Designing a minibinder against a Legionella lysozyme inhibitor domain protein

The target is a C-type lysozyme inhibitor domain-containing protein from Legionella, and the sequence shown may be one domain of it.

Target sequence: MKTLSLLLLCPSLVFASDKTLTCSMQGLTENITFTVADKPNSMPLVDFPYEVEPTIFSMRQGNLLLVAVDSEDKSRSRLFISAQWNKQTDSYHGQFFADFGGNQLQFENGRIECK

The starting design, a 92-residue minibinder: GVTLAKGEAALILVPLDEDGNKYVVIAVNVNDDGDVMIEAFFDNRDSDKSKLYILEVTDVVVKDDKLTFDVDVNVEEEGVDLTITQTVTLKN

Predicted complex (target, then binder):
């Protein structure tokens, strides 16, 4: 007599996890991302071509403000994002200013969408 | 000029020198309720102090579909003292 073994697969526990937003920038082919921890008042991790330290971060009331400086030269601002939540696109829309340069400054600016 | 509707945001960049080492960045947001938020920053990449300065925004006026404000660039440590006036067109 064969017993029917019912394998109870535990559903994977869905933990609250970090949320990563991907930002497309006008005129640039590469995206940047930032990852927001599921902790209040934490600074995001920013994936930028240079190592950066976020110094200002807010996502309150639909306003996204992110400012990050170069990790090796903290007087050198690398990224500014100012965006507002757009209900029609379910994304942040706004503008960026960024320095992609090495020894010389290389400023880029334009529209940004983060989602 | 800069034009904003509800639910929009802009960055206004004002270089203060030829090389772009000193500059002001102004973040202007208009939420869905029409509330305006303005934040402004001074940066000097030549500075040995390695910091970004938060600036005072004053004289904020909304009149005739225009938002006008002053940014007081008073950073004694950097030897900078000037006022920047900005006008943003608000649209429906």
């Amino acid at each position: 007599m064969k017993t029917l073994s019912l394998l109870l697969l535990c559903p994977s526990l869905v933990f609250a996890s970090d949320k990563t937003l991907t930002c497309s920038m006008q005129g640039l082919t590469e995206n940047i991302t930032f990852t927001v921890a599921d902790k209040p008042n934490s600074m995001p991790l920013v994936d930028f071509p240079y190592e950066v330290e976020p110094t200002i971060f807010s996502m309150r009331q639909g306003n996204l403000l992110l400012v990050a400086v170069d990790s090796e030269d903290k007087s050198r601002s690398r990224l500014f994002i100012s965006a507002q939540w757009n209900k029609q696109t379910d994304s942040y829309h706004g503008q960026f200013f960024a320095d992609f340069g090495g020894n010389q400054l290389q400023f880029e600016n334009g529209r940004i969408e983060c989602k | 000029g800069v034009t904003l509707a509800k639910g929009e945001a802009a960055l206004i960049l004002v270089p203060l020198d030829e090389d772009g080492n000193k500059y002001v960045v102004i973040a202007v947001n208009v939420n869905d309720d029409g509330d305006v938020m303005i934040e402004a920053f001074f940066d000097n990449r030549d500075s040995d102090k390695s910091k970004l300065y938060i600036l005072e925004v004053t004289d904020v006026v909304v009149k005739d579909d225009k938002l006008t404000f002053d940014v007081d660039v008073n950073v004694e440590e950097e030897g900078v003292d000037l006022t920047i006036t900005q006008t943003v067109t608000l649209k429906n």

The site lies mostly on the target's strands, where I56, L65, V67, F80 and F97 offer a hydrophobic surface. Polar target residues accompany them, including N63, S82 and Q84 on strands and K74 to S77 in a loop. The binder meets this site with three strands and nearby loops.

Every structure and binding effect described here is predicted by computation, not measured. Each variant makes one edit to the template, meaning the best design so far.

1. Q: Would swapping the starting template for the E8P variant improve binding to the target? A: No, it is predicted to be a large setback. Binder E8, on the first strand, only grazes target Q84, yet with proline the model finds no reliable way to dock the binder. Proline lacks a backbone NH and fits strands poorly, so it probably distorts a strand that hydrogen-bonds to the target. The template stays unchanged.

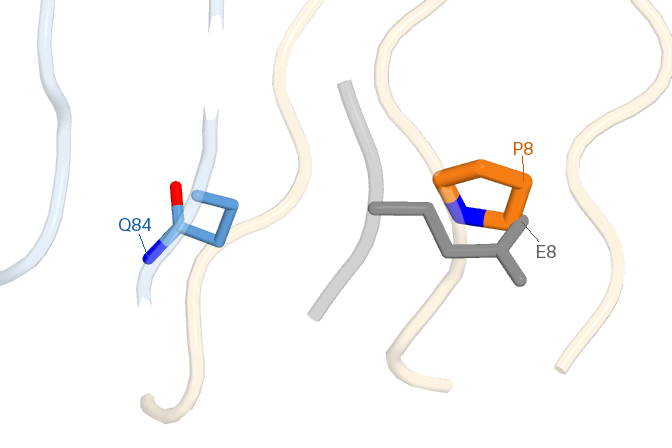
E8P laid onto the earlier design's pose near target Q84, with the old side chain gray, the new one orange and the target's residues blue. These views use one predicted model apiece and draw its polar contacts as dashes; only those that persist from model to model count as bonds in the text.

2. Q: Is binding to the target diminished in the D32P variant? A: No; predicted binding is greatly enhanced. Binder D32, in a loop, forms a salt bridge with target K87, whereas P32 just brushes target Q84. Binder N29 shifts a hydrogen bond from target S82 to Q84, and binder F41 gains contact with target F80. Proline may hold the loop in a shape that seats the strands better. This variant becomes the template.

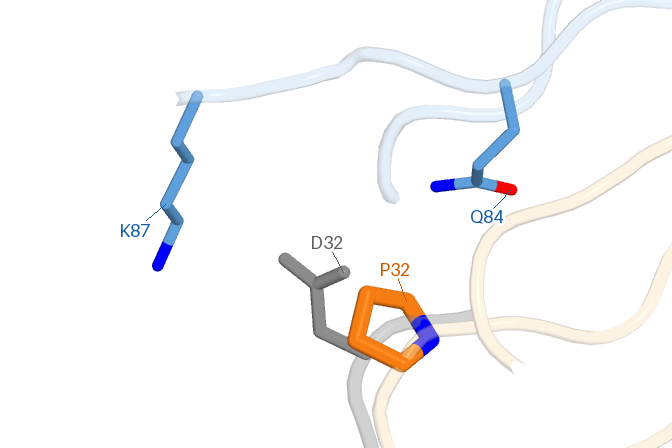
The D32P edit with target Q84 and K87.

3. Q: How does I38V affect the binder's recognition of the target? A: Predicted recognition looks essentially the same. Binder position 38 is on the third strand, and neither residue keeps a contact with the target. Valine is also hydrophobic and suited to strands, so the fold presumably tolerates one carbon fewer. The template keeps I38.

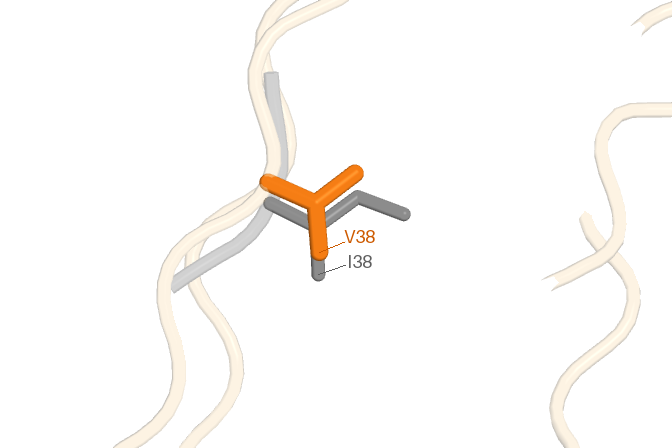
The I38V edit, with no target residue close enough to draw.

4. Q: If the binder carried D65G, would its binding get stronger? A: No, it is expected to stay about the same. This binder loop position makes no lasting contact with the target as aspartate or glycine. The hydrogen bond from binder N29 to target N63 disappears, apparently at little cost. The edit is not kept.

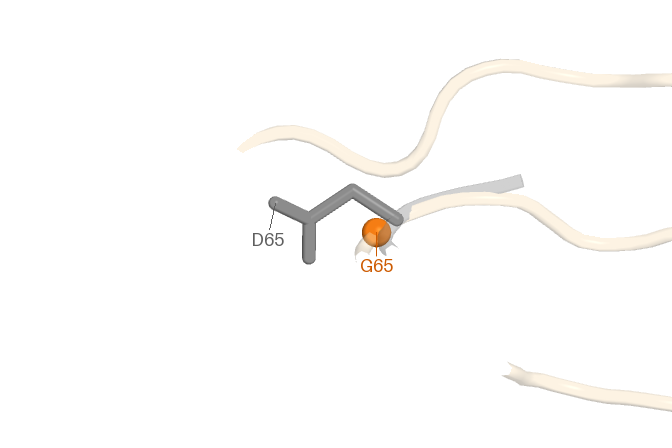
The D65G edit, too far from the target for any of its residues to appear.

5. Q: Would replacing the template with the V25R variant improve binding? A: No, the prediction is a severe setback. Binder V25, on the second strand, rests against target F80 and F97, while the arginine variant has no dependable bound arrangement. Burying a long, charged side chain against these aromatic rings probably costs too much in crowding and lost hydration. V25 stays.

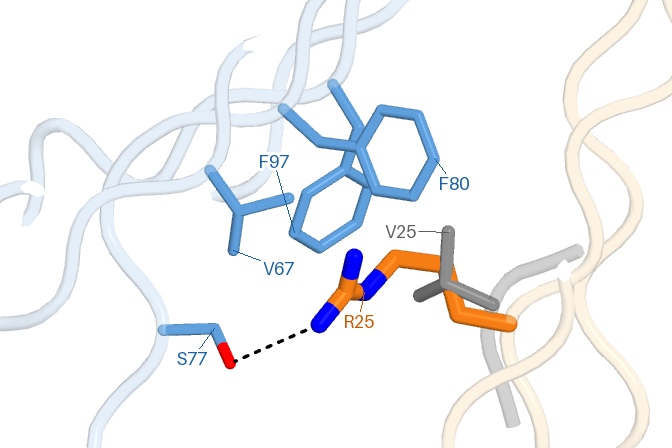
The V25R edit with target V67, S77, F80 and F97.

6. Q: Does the E39D variant show diminished binding? A: No; computed binding is enhanced. On the binder's third strand, both glutamate and aspartate lie against target L65, so the contacts do not explain the gain. One possibility is that the shorter side chain fits more easily while keeping its charge. E39D joins D32P in the template.

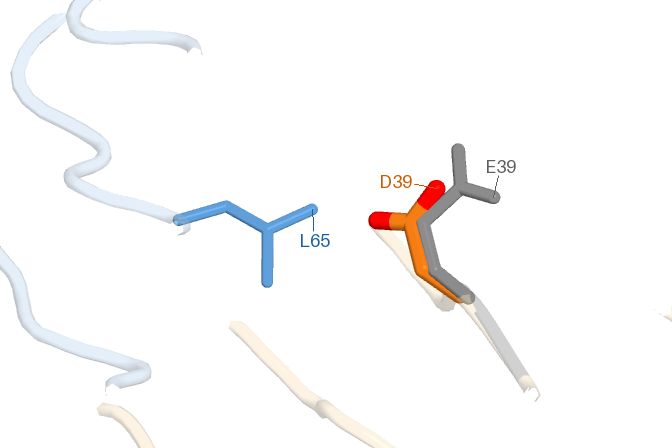
The E39D edit with target L65.

7. Q: What does A27Y do to recognition of the target? A: Modelled recognition suffers badly. Binder A27, on the second strand, lightly touches target L65 and S82, and with tyrosine the binder cannot be placed with any certainty. Alanine's faint contact may mark a tight space with no room for a ring. The template retains A27.

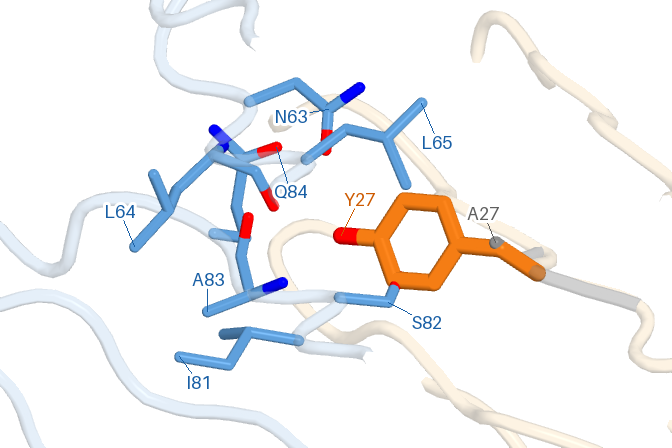
A27Y laid onto the earlier design's pose, among target residues including N63, L65, S82 and Q84.

8. Q: If the binder carried Y23I, would it bind more strongly? A: Yes, binding is predicted to get stronger. In the current template, binder Y23 on the second strand leans on target F107, whereas I23 meets target F97. New packing also appears between binder L13 and target N109, binder R45 and target R76, and binder L52 and target V69. The more compact isoleucine may let the surfaces settle together. Y23I is carried forward.

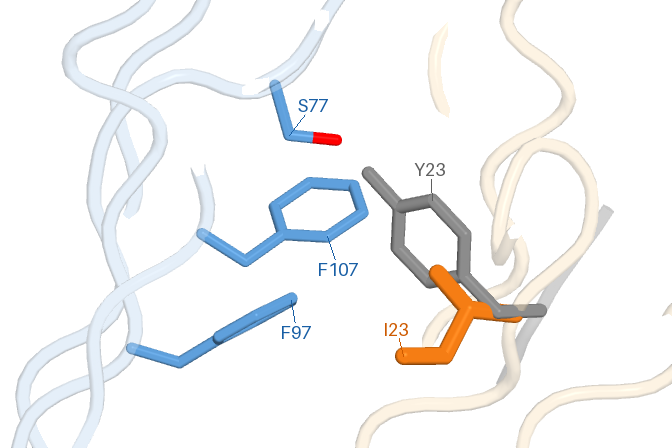
The Y23I edit with target S77, F97 and F107.

9. Q: Would the I23V variant be an improvement on the template? A: No, it is a major predicted setback. Binder I23 reaches target F97, but valine holds no consistent target contact. Binder R45 and L52 also lose their packing against target R76 and V69, respectively. With tyrosine and valine both behind isoleucine, this position seems to need a compact side chain that still reaches F97. I23 stays.

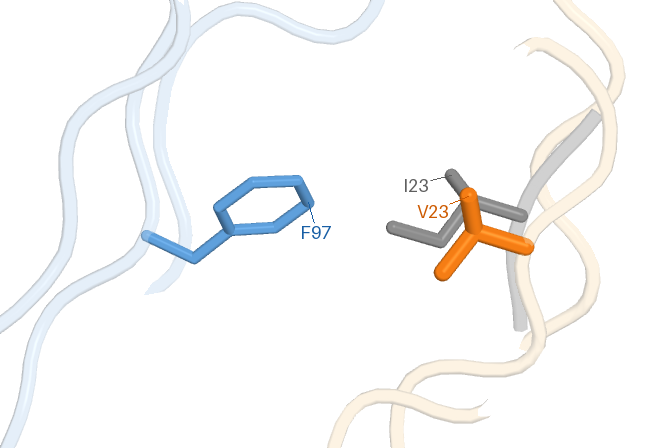
The I23V edit with target F97.

10. Q: Is binding diminished in the F41W variant? A: Yes, predicted binding is greatly diminished. Binder F41, on the third strand, nestles against target I56, V67 and F80. Tryptophan keeps these partners and adds target L65, but binder R45 and L52 stop packing against target R76 and V69. The larger ring may wedge the surfaces apart despite touching more of the target. F41 remains.

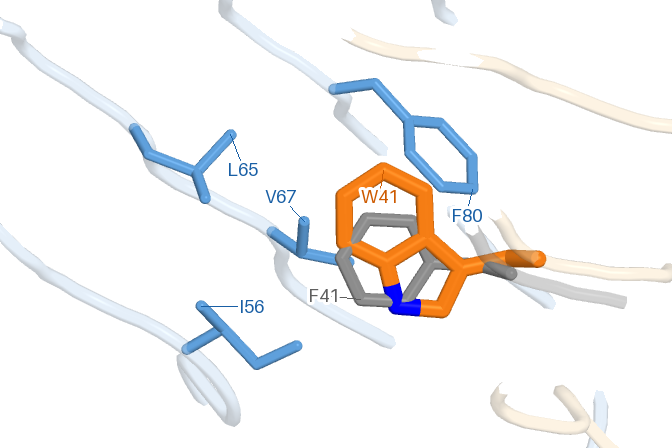
The F41W edit with target I56, L65, V67 and F80.

11. Q: What effect does K51D have on how well the binder recognises the target? A: Recognition is predicted to suffer. Binder K51, in a loop, skims target K74 and S75, and aspartate skims only K74. Binder S47 gains a backbone hydrogen bond to target S75, while the packing on target R76 and V69 is lost. An acid near a target lysine might look attractive, but no salt bridge appears, and the cause of the decline is unclear. The template keeps K51.

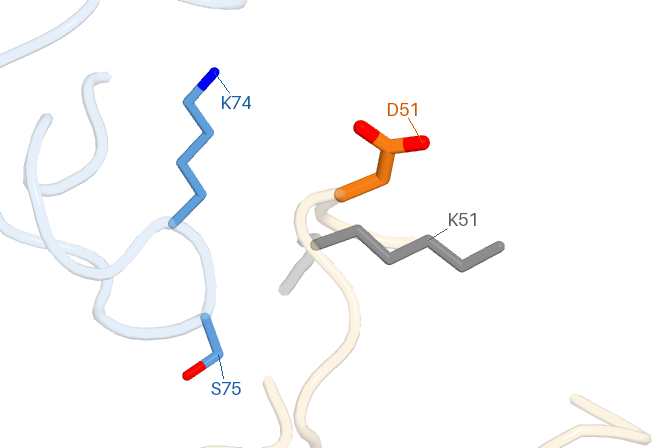
The K51D edit with target K74 and S75.

12. Q: With R45L, would binding to the target get stronger? A: No, computed binding stays about the same. Binder R45, in a loop, touches target R76 and L105 and hydrogen-bonds to the backbone of target N103. Leucine meets target F107 instead; binder S47 gains a backbone hydrogen bond to target S75, and binder L52 loses target V69. The new contacts, with relief of the repulsion between the two arginines, may offset the losses. R45 is retained.

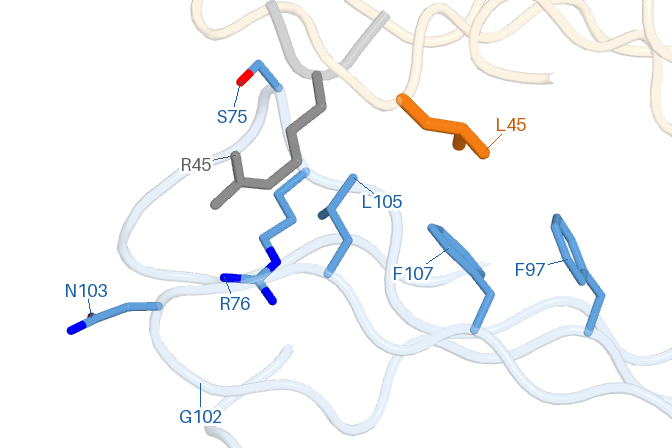
The R45L edit with target residues including R76, N103, L105 and F107.

13. Q: Would exchanging the template for the D39N variant improve binding? A: No, a large setback is predicted. Both binder residues sit against target L65, though the packing on target R76 and V69 disappears. Those contacts also vanish harmlessly in R45L, so they are a weak explanation. Asparagine is close to aspartate in size but neutral, which suggests that charge matters here even without a visible salt bridge. D39 stays.

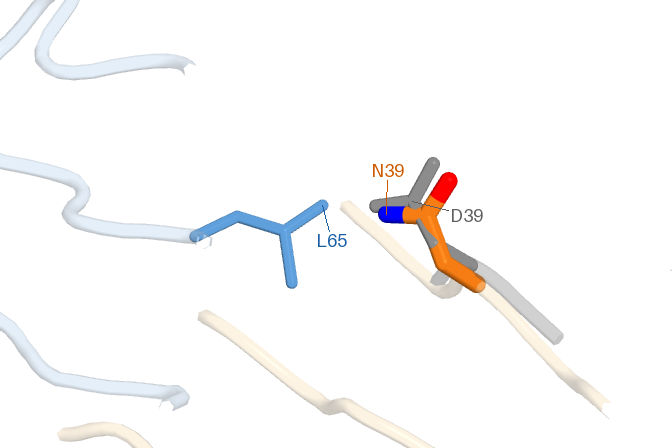
The D39N edit with target L65.

14. Q: Does L13F diminish binding to the target? A: Yes, modelled binding falls sharply. Binder L13, on the first strand, contacts target F97 and N109, while phenylalanine keeps only F97. Binder I23 and V25 both lose target F97, and binder R45 no longer packs against target R76. The new ring appears to crowd its neighbours off a shared partner. The edit is dropped.

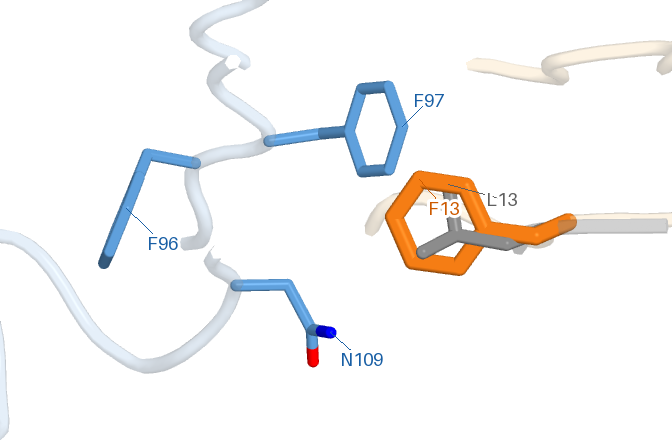
The L13F edit with target F96, F97 and N109.

15. Q: How does recognition of the target respond to A27T? A: Predicted recognition suffers greatly. Where binder A27 only brushes target L65 and S82, threonine presses on S82. Binder L11 loses target F80, and the packing on target R76 and V69 goes too. Together with A27Y, this suggests that even modest extra bulk here pushes the binder out of position. A27 remains.

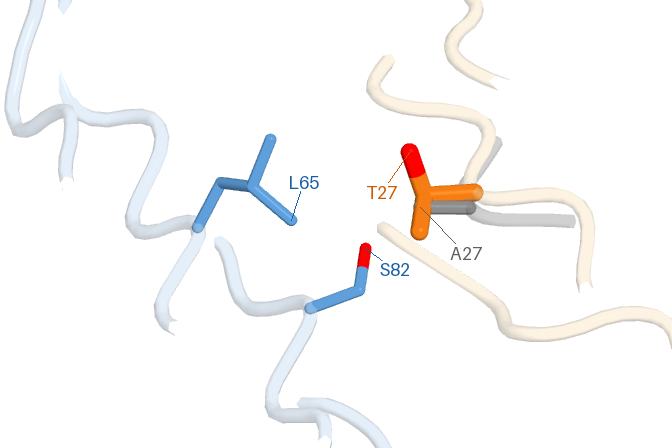
The A27T edit with target L65 and S82.

16. Q: If the binder carried F41V, would its binding strengthen? A: No, it is expected to weaken a great deal. Of binder F41's partners, target I56, V67 and F80, valine reaches only F80. Binder L13, R45 and L52 also lose packing against target N109, R76 and F80, respectively. Valine probably leaves this hydrophobic patch underfilled. The template is unchanged.

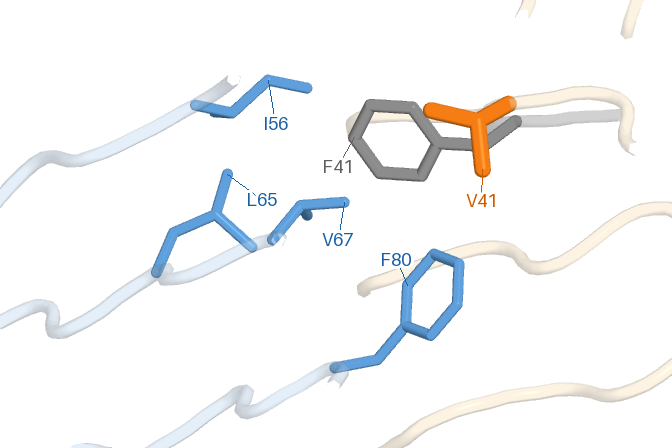
The F41V edit with target I56, L65, V67 and F80.

17. Q: Would swapping the template for the F41Y variant improve binding? A: No, it is a predicted setback, though smaller than with tryptophan or valine. Tyrosine keeps the contacts with target I56, V67 and F80, but binder M37 loses target N63. The ring seems to be a suitable size, while its hydroxyl may be awkward in hydrophobic surroundings. F41 is kept.

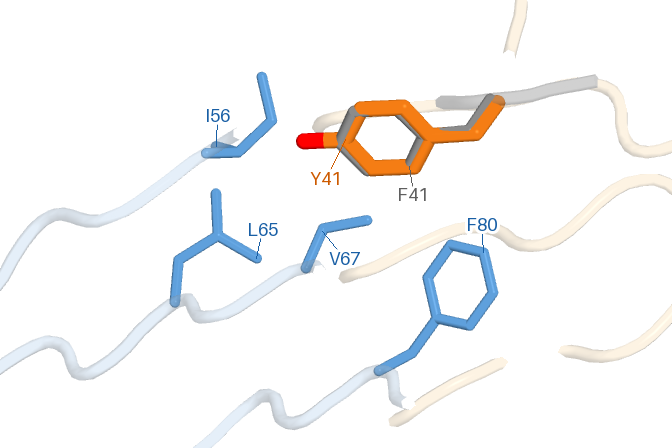
The F41Y edit with target I56, L65, V67 and F80.

The best design overall is variant 8, which carries Y23I, D32P and E39D. It is predicted to bind far better than the starting design, and its interface is modelled with confidence.

Final sequence: GVTLAKGEAALILVPLDEDGNKIVVIAVNVNPDGDVMIDAFFDNRDSDKSKLYILEVTDVVVKDDKLTFDVDVNVEEEGVDLTITQTVTLKN

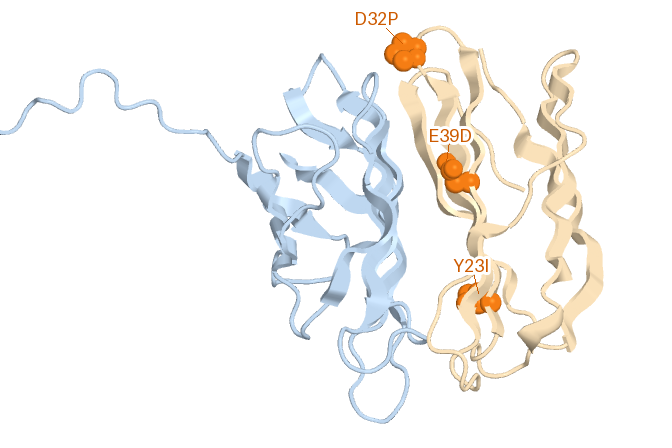
The final complex, with the target pale blue, the binder pale orange and the side chains that differ from the start as orange spheres.

The predictions favor a binder that covers the target's hydrophobic surface with closely sized side chains. Binder L11, L13, I23 and V25 share target F97, while binder L11, V25, F41 and L52 cover target F80. Among the residues tried in the binder, leucine does best at 13, isoleucine at 23, valine at 25 and phenylalanine at 41. Small alanine is preferred at 27, proline at loop position 32, and a short acid at 39.

Hydrogen bonds complete the modelled interface, although no variant edits these positions. Binder A10 and L11 make backbone hydrogen bonds to target S82 and Q95, binder N29 bonds to target N63 and Q84, and binder D43 to target S77. Binder positions 38, 45 and 65 tolerate the one edit tried at each.

In the binder, the predictions argue against proline at strand position 8, arginine at 25, added bulk at 13, 27 or 41, shortening to valine at 23 or 41, a neutral amide at 39 and aspartate at 51.